# Side-chain changes in a minibinder against a bacterial acetyltransferase

Let us begin with a tryptophan, the only one in our target sequence, a bacterial acetyltransferase. Its broad ring lay in a loop, at the site where a helical minibinder of 92 residues was modelled.

Here is the target: MARLVIFGAGDIARLAHFYFRTDSSYEVVAFVVDPEFRTGDTFDGLPLVDTSALARHFPPDTHALFVAMSYQRMNRVRADKYRRMKEGGYTLASYISSRCTYLSEQAPGDNCLILEDNTIQPFVTIGNDVTLWSGNHIGHDSTIEDHCFISSHVVVSGHVRVRSYCFIGVNATLRNGIEIAPATLVGAGAVVMKSTREKEVYLADRAKPFAKNSDQIEP

And here is the starting binder: DELEEEFKKAAKKIRKAGEKFLKYLKKKHEKAIEESEDEEEKEELRKEYEERAKSIKEYTEDSIGDAYISIYFAGDGSQHNDPLSLVDRNLN

Modelled complex:
């Protein structure tokens, strides 16, 4: 069983520990954070070290690593740490849920977190450091580039290209054949019908209360 | 509608956690400085504190930005406050 160290000590790190421990061939042996954030010796029942001690205790030739960080600064915080850990010689693990319907013959890149109930259709390419939360549909012939974070219940239609550093909110829909340019933010529930430009932000209309209460609407 | 109110509450909570961690860090560094016998070492420790404090302040602001995206754009309500979540749980 390959040994794994998780970078991070927050909610995503706890979730990653659960998924890797219960649904992977990795043995999670420790957590690591940068020195300024280390306040104790353990996290989630395992040793907690800082990055200055990481290689000495958990050398890259005998340990894989997973960077368990969120989408701060449009995924750039996680991408920077991803890069530094690779420069330090670590193989970065990916997690693909056993409950994912993964129909592409091409494996995803490294440091991916692909949770349950994702459907990955044939001929899909998934790059490095991609997070797919639960329940997405990734349509055939689509590409998800490096450092993207896709929330839950997103529909990526066929022949869509999601460029690097994008964030796609819960229940968004991306029309067939479009390109989502780098660092685009698609808000929850938005339906994107045209290719975007870099760093654009898309918002769905929010539901509004109707003027009548529910007991006033009966026919 | 109070997405703004929800964000203000989350931001306040995050700032409090950052301040709590800065207090912990300051106390730890003041103790180390007081126990040092070497004026050059004391100055190195002061510089180290300033660098760490700056990092924590920057991370606090980044985490507030993360909460903003979570509340206004993600739709699932999750807030992923990695080290600040740990600090809040461990220093209480």
């Amino acid at each position: 069983m390959a040994r794994l160290v998780i970078f991070g000590a927050g909610d995503i790190a706890r979730l990653a520990h659960f998924y890797f421990r219960t649904d992977s061939s990795y043995e999670v042996v420790a957590f690591v954070v940068d020195p300024e954030f280390r306040t104790g010796d353990t996290f989630d029942g395992l040793p907690l070290v800082d990055t200055s001690a990481l290689a000495r205790h958990f050398p890259p030739d005998t340990h894989a690593l997973f960077v368990a960080m969120s989408y701060q600064r449009m995924n750039r915080v996680r991408a920077d740490k991803y890069r530094r850990m690779k420069e330090g010689g670590y193989t970065l693990a990916s997690y693909i849920s056993s409950r994912c319907t993964y129909l592409s013959e091409q494996a995803p890149g490294d440091n991916c977190l692909i949770l349950e109930d994702n459907t990955i259709q044939p001929f899909v390419t998934i790059g490095n450091d991609v997070t797919l939360w639960s329940g997405n549909h990734i349509g055939h012939d689509s590409t998800i580039e490096d450092h993207c974070f896709i929330s839950s219940h997103v529909v990526v239609s066929g022949h869509v290209r999601v460029r690097s550093y994008c964030f796609i909110g819960v229940n968004a829909t991306l029309r067939n054949g479009i390109e989502i340019a780098p660092a685009t933010l698609v808000g929850a529930g938005a339906v994107v019908m045209k290719s975007t430009r870099e760093k654009e932000v898309y918002l769905a209309d929010r539901a509004k209360p109707f003027a009548k209460n529910s007991d006033q609407i009966e026919p | 509608d109070e997405l703004e109110e929800e964000f203000k509450k989350a931001a306040k909570k995050i700032r409090k956690a950052g301040e709590k961690f800065l207090k912990y860090l300051k106390k730890k560094h003041e103790k180390a400085i007081e126990e040092s016998e070497d004026e050059e070492e004391k100055e190195e420790l002061r510089k180290e504190y300033e660098e760490r404090a700056k990092s924590i302040k920057e991370y606090t602001e980044d985490s507030i930005g993360d909460a903003y995206i979570s509340i206004y754009f993600a739709g699932d309500g999750s807030q992923h406050n990695d080290p600040l979540s740990l600090v809040d749980r461990n220093l209480n």

Every effect I describe came from comparing predicted interfaces, so structures and outcomes alike were computed rather than measured. Each variant was made from the best design up to that point, the current lead, and all mutations were in the binder.

## D76→E

In a binder loop, D76 rested against target V170. As a result of D76→E, predicted affinity toward the target was gained, and this variant became the current lead.

The glutamate kept V170 and added a hydrogen bond to target S152, probably because its extra methylene carried the same charge farther. Elsewhere, target Q72 lost its hydrogen bond with binder S63 and picked up contact with binder P83.

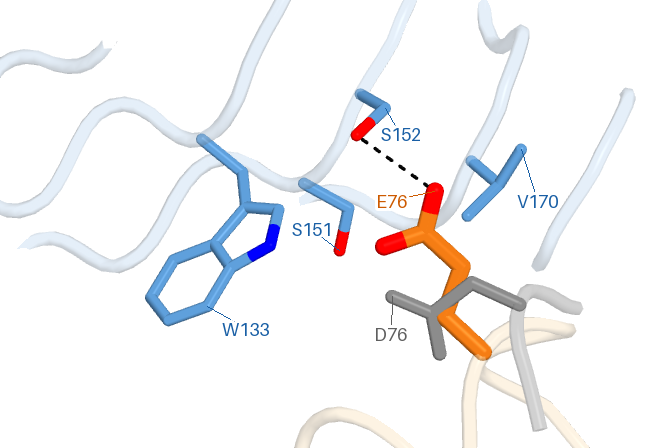
D76→E, with the old side chain in gray, the new one in orange, and target W133, S151, S152 and V170 in blue. In every panel, a dashed line is a polar contact in that particular model; only those that persist from model to model count as bonds in the text.

## E76→H

Now take that glutamate, with its hold on target S152 and V170, and make it a histidine. Against the current lead, the predicted affinity of E76→H was far lower.

The binder could no longer be placed reliably, leaving no contacts to inspect. A stiff, mostly neutral ring may have been a poor substitute for a flexible carboxylate. E76 stayed.

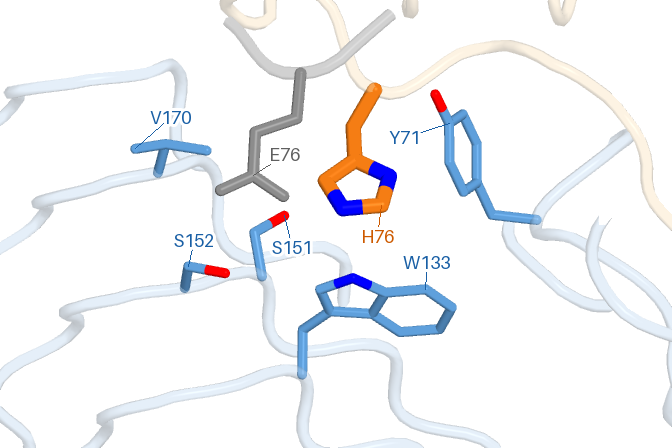
E76→H, laid onto the earlier design's pose, with target Y71, W133, S152 and V170.

## L3→I

In the binder's first helix, L3 leaned on target R206. The call for L3→I was that predicted binding was flat.

Isoleucine touched the same arginine, which suggested that the branching of this hydrocarbon mattered little. The current lead kept L3.

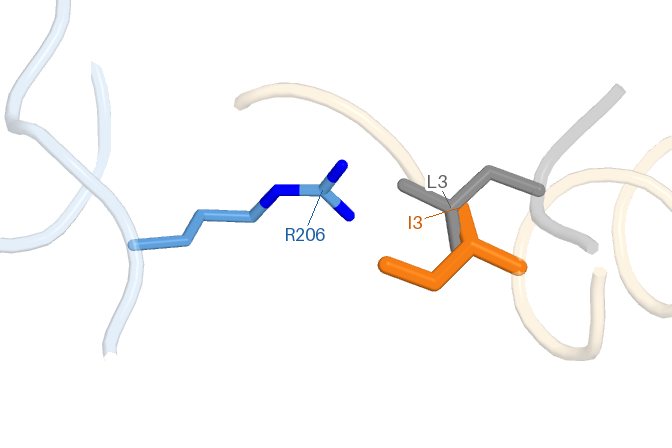
L3→I beside target R206.

## R89→Q

Binder R89, in the third helix, lay against target F43 and near the like charge of target R14. With R89→Q installed, the design was predicted to be an equivalent binder.

Glutamine preserved the F43 contact and removed the charge pairing, while binder P83 parted from target Q72. Any relief from repulsion was apparently small or offset, and the mutation was not kept.

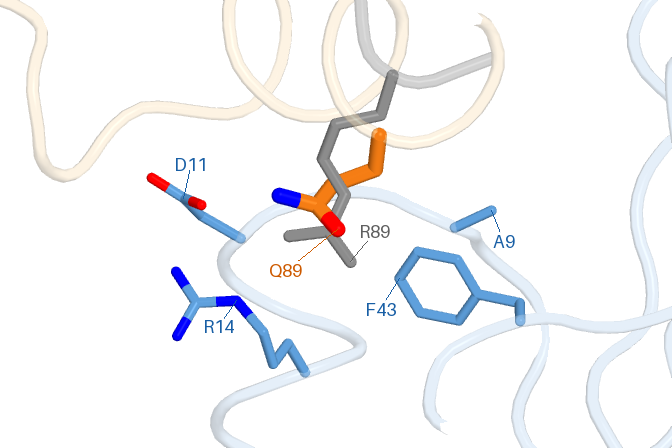
R89→Q with target A9, D11, R14 and F43.

## Y24→S

Back in the binder's first helix, Y24 met target T39. As a result of Y24→S, computed affinity held.

Serine found no lasting partner on the target, and binder H80 lost touch with target W133. Neither contact seemed to have contributed much, but without a gain Y24 remained.

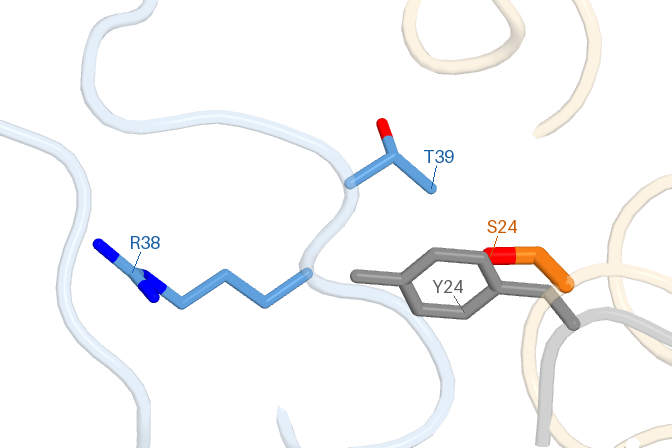
Y24→S near target R38 and T39.

## R52→K

In the binder's second helix, R52 lay across P35 and E36 of a target helix. As a result of R52→K, modelled affinity toward the target was lost, a plain setback that left R52 in place.

Lysine reached E36 but not P35. Farther off, binder E76 lost its hydrogen bond to target S152, and target Q72 traded binder P83 for a hydrogen bond with binder S63. Since the charge was conserved, arginine's reach and broad tip probably made the difference.

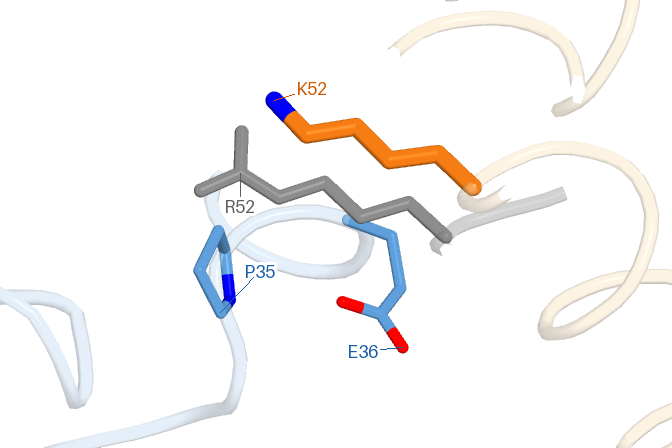
R52→K alongside target P35 and E36.

## N90→Q

Binder N90, in the third helix, hydrogen-bonded to the backbone of target F37 and, through its own backbone, to target T39. For N90→Q, predicted affinity was similar to that of the current lead.

The longer amide gave up those bonds and settled against target T39 and G40, while binder L86 gained contact with target F43. Packing may have compensated for hydrogen bonding. N90 was retained.

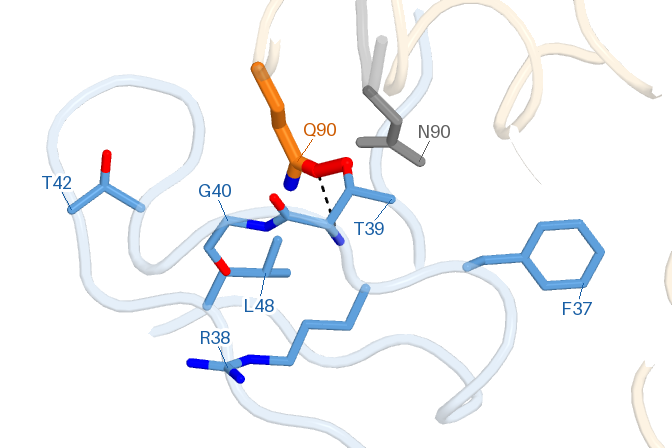
N90→Q, with the old binder laid onto the new pose, near target F37, T39 and G40.

## D62→L/E76→D

Here two mutations came together. Binder D62, in the second helix, touched target Q72 and formed a salt bridge with target R73, while binder E76 engaged target S152 and V170. The prediction for D62→L/E76→D was that binding was sharply down, and the pair was dropped.

No dependable arrangement of the complex emerged. Recall that aspartate at 76 had ranked lower in the starting binder but still allowed a defined interface. Removing the acid opposite target R73 therefore probably added a penalty of its own.

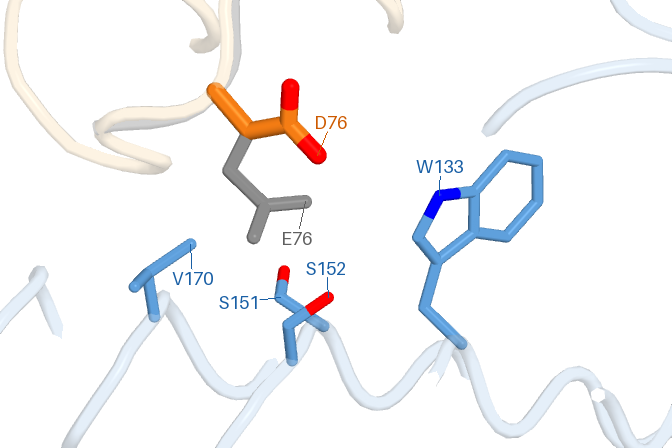
The E76→D mutation with target W133, S151, S152 and V170.

## G75→M/R89→Q

In the binder loop, G75 only grazed target V170 and A188, and binder R89 still sat by target F43 and R14. With G75→M/R89→Q installed, the design was predicted to be a far inferior binder, and it was set aside.

Its position on the target was uncertain. Because R89→Q alone had been neutral, suspicion fell on the methionine. The loop may have had no room for a side chain, or may have needed backbone angles that glycine adopts most easily.

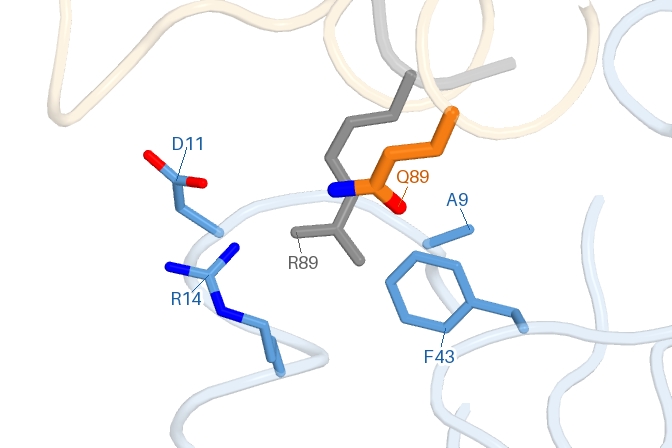
The R89→Q mutation among target A9, D11, R14 and F43.

## F21→L

Binder F21 reached from the first helix to target F37 and T39. As a result of F21→L, predicted affinity increased, and L21 joined E76 in the current lead.

Leucine retained F37 but let go of T39, and binder P83 lost target Q72. Those contacts did not explain the gain, although a smaller, more flexible side chain may have fitted the target's ring more comfortably.

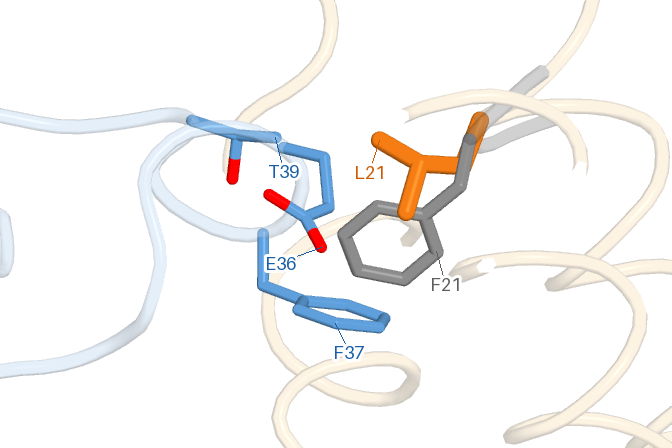
F21→L facing target E36, F37 and T39.

## S55→W/G77→W

In the binder's second helix, S55 touched and hydrogen-bonded to target E36, whereas binder G77, in the loop, had no consistent target partner. As a result of S55→W/G77→W, a great deal of predicted affinity was lost, so neither mutation was carried forward.

There was no trustworthy complex to examine. Either tryptophan could have crowded the interface, and the one at 77 could have distorted the loop, but we cannot separate their effects.

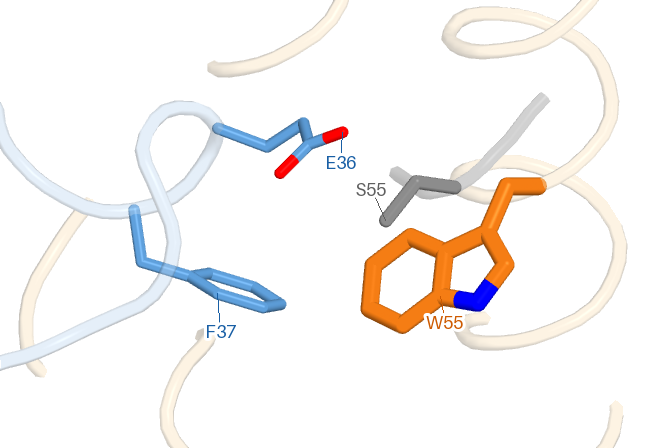
The S55→W mutation next to target E36 and F37.

## S55→D/L86→F

Binder S55, the hydrogen-bond partner of target E36, changed again, this time with binder L86, which contacted target A9 from the third helix. Relative to the current lead, the expected affinity of S55→D/L86→F was lower, and the pair was rejected.

Phenylalanine spread across target A9, F43 and L48, and binder L21 gained target E36. The aspartate, however, put a negative charge beside that same glutamate. Repulsion may have outweighed the added packing, though neither mutation was tested alone.

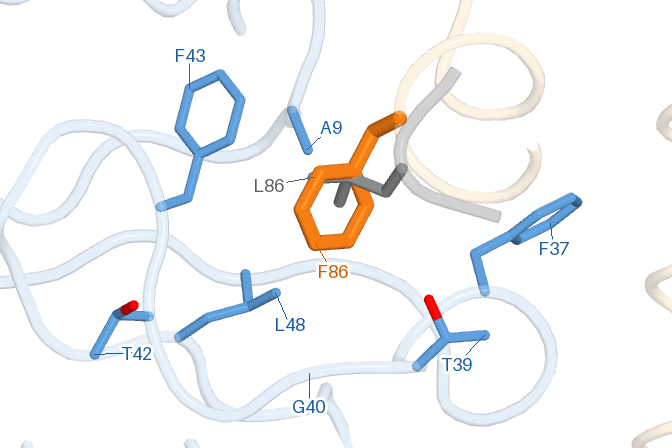
The L86→F mutation with target A9, F37, F43 and L48.

## D66→A/H80→S

Binder D66, in the second helix, hydrogen-bonded to target S70 and pressed against target Y71 and Q72. In the binder loop, H80 by now only brushed target D11 and S70. The call for D66→A/H80→S was that predicted binding was up, and both mutations entered the current lead.

Alanine kept Y71 and Q72 without the hydrogen bond, and serine made no persistent target contact. Binder D62 gained target V77, and binder S63 regained its hydrogen bond to target Q72. Perhaps partly burying the aspartate had cost more than its bond repaid, but the credit could belong to either mutation or both.

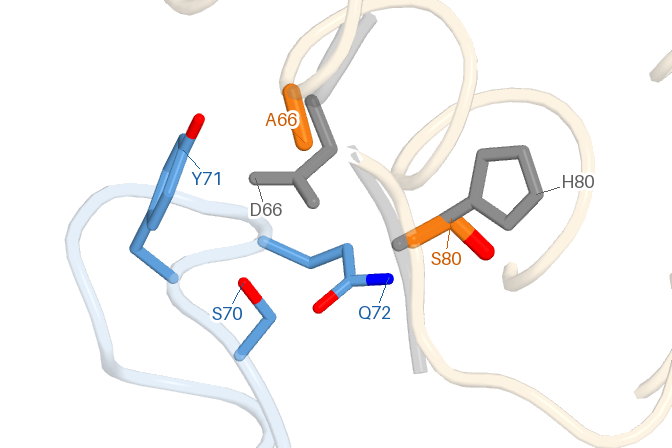
D66→A/H80→S with target S70, Y71 and Q72.

## Y24→V

We return to binder Y24, which still rested on target T39. With Y24→V installed, the design was expected to bind about as well as the current lead, which kept its tyrosine.

Valine, like serine, did not stay in touch with the target. The binder shifted, its P83 leaving target F37 and its L86 leaving target F43. Once more, the ring at 24 appeared dispensable.

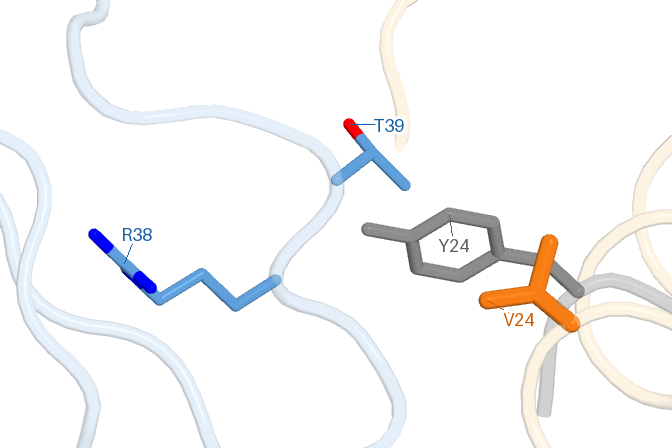
Y24→V near target R38 and T39.

## N90→K

At this stage binder N90 merely skimmed target T39 and G40. As a result of N90→K, modelled affinity held, and the current lead was unchanged.

Lysine had no stable target partner. The backbone of binder S85 formed hydrogen bonds with the backbones of target A9 and G10, binder L86 exchanged target F43 for F7, and binder P83 lost target F37. These changes may have cancelled out.

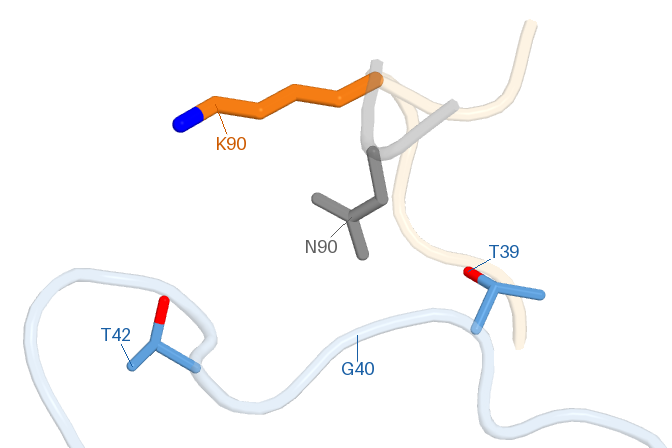
N90→K with target T39, G40 and T42.

## F21→L/D66→A/D76→E/H80→S

The best design overall carried these four mutations. Its predicted binding was far better than that of the starting binder, and its interface was modelled with confidence.

Here is its sequence: DELEEEFKKAAKKIRKAGEKLLKYLKKKHEKAIEESEDEEEKEELRKEYEERAKSIKEYTEDSIGAAYISIYFAGEGSQSNDPLSLVDRNLN

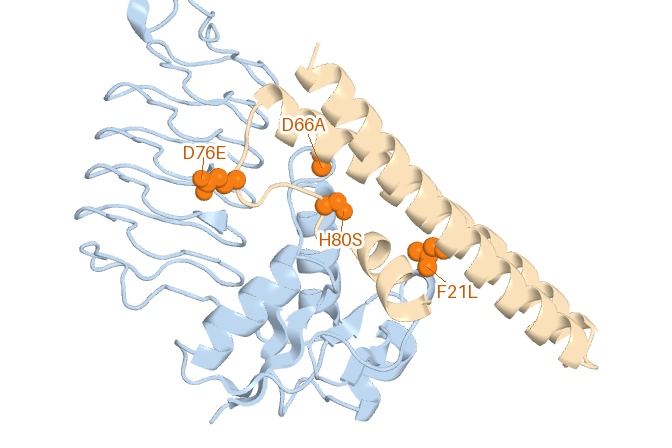
The whole final complex, with the target in pale blue, the binder in pale orange, and the side chains that differ from the start as orange spheres.

So what did this target want? In the binder loop, the predictions favored glutamate at 76, which reached target S152 and lay against V170 and our opening tryptophan, W133. Around it, binder F73, A74, G77 and S78 made backbone hydrogen bonds, while binder I69 and F73 covered a hydrophobic patch around target L185, though that pair was never varied.

Near target P35, E36 and F37, the predictions favored leucine at binder position 21 and arginine at 52. Judging only from paired mutations, they also favored a small, neutral hydrogen-bond donor at 55, an acid at 62, and alanine at 66 together with serine at 80. Binder positions 3, 24, 89 and 90 tolerated what was tried.

The predictions argued against histidine or the shorter aspartate at 76, and against lysine at 52. Less certainly, they argued against a negative charge facing target E36, a hydrophobe opposite target R73, and bulky side chains at binder positions 55, 75 and 77.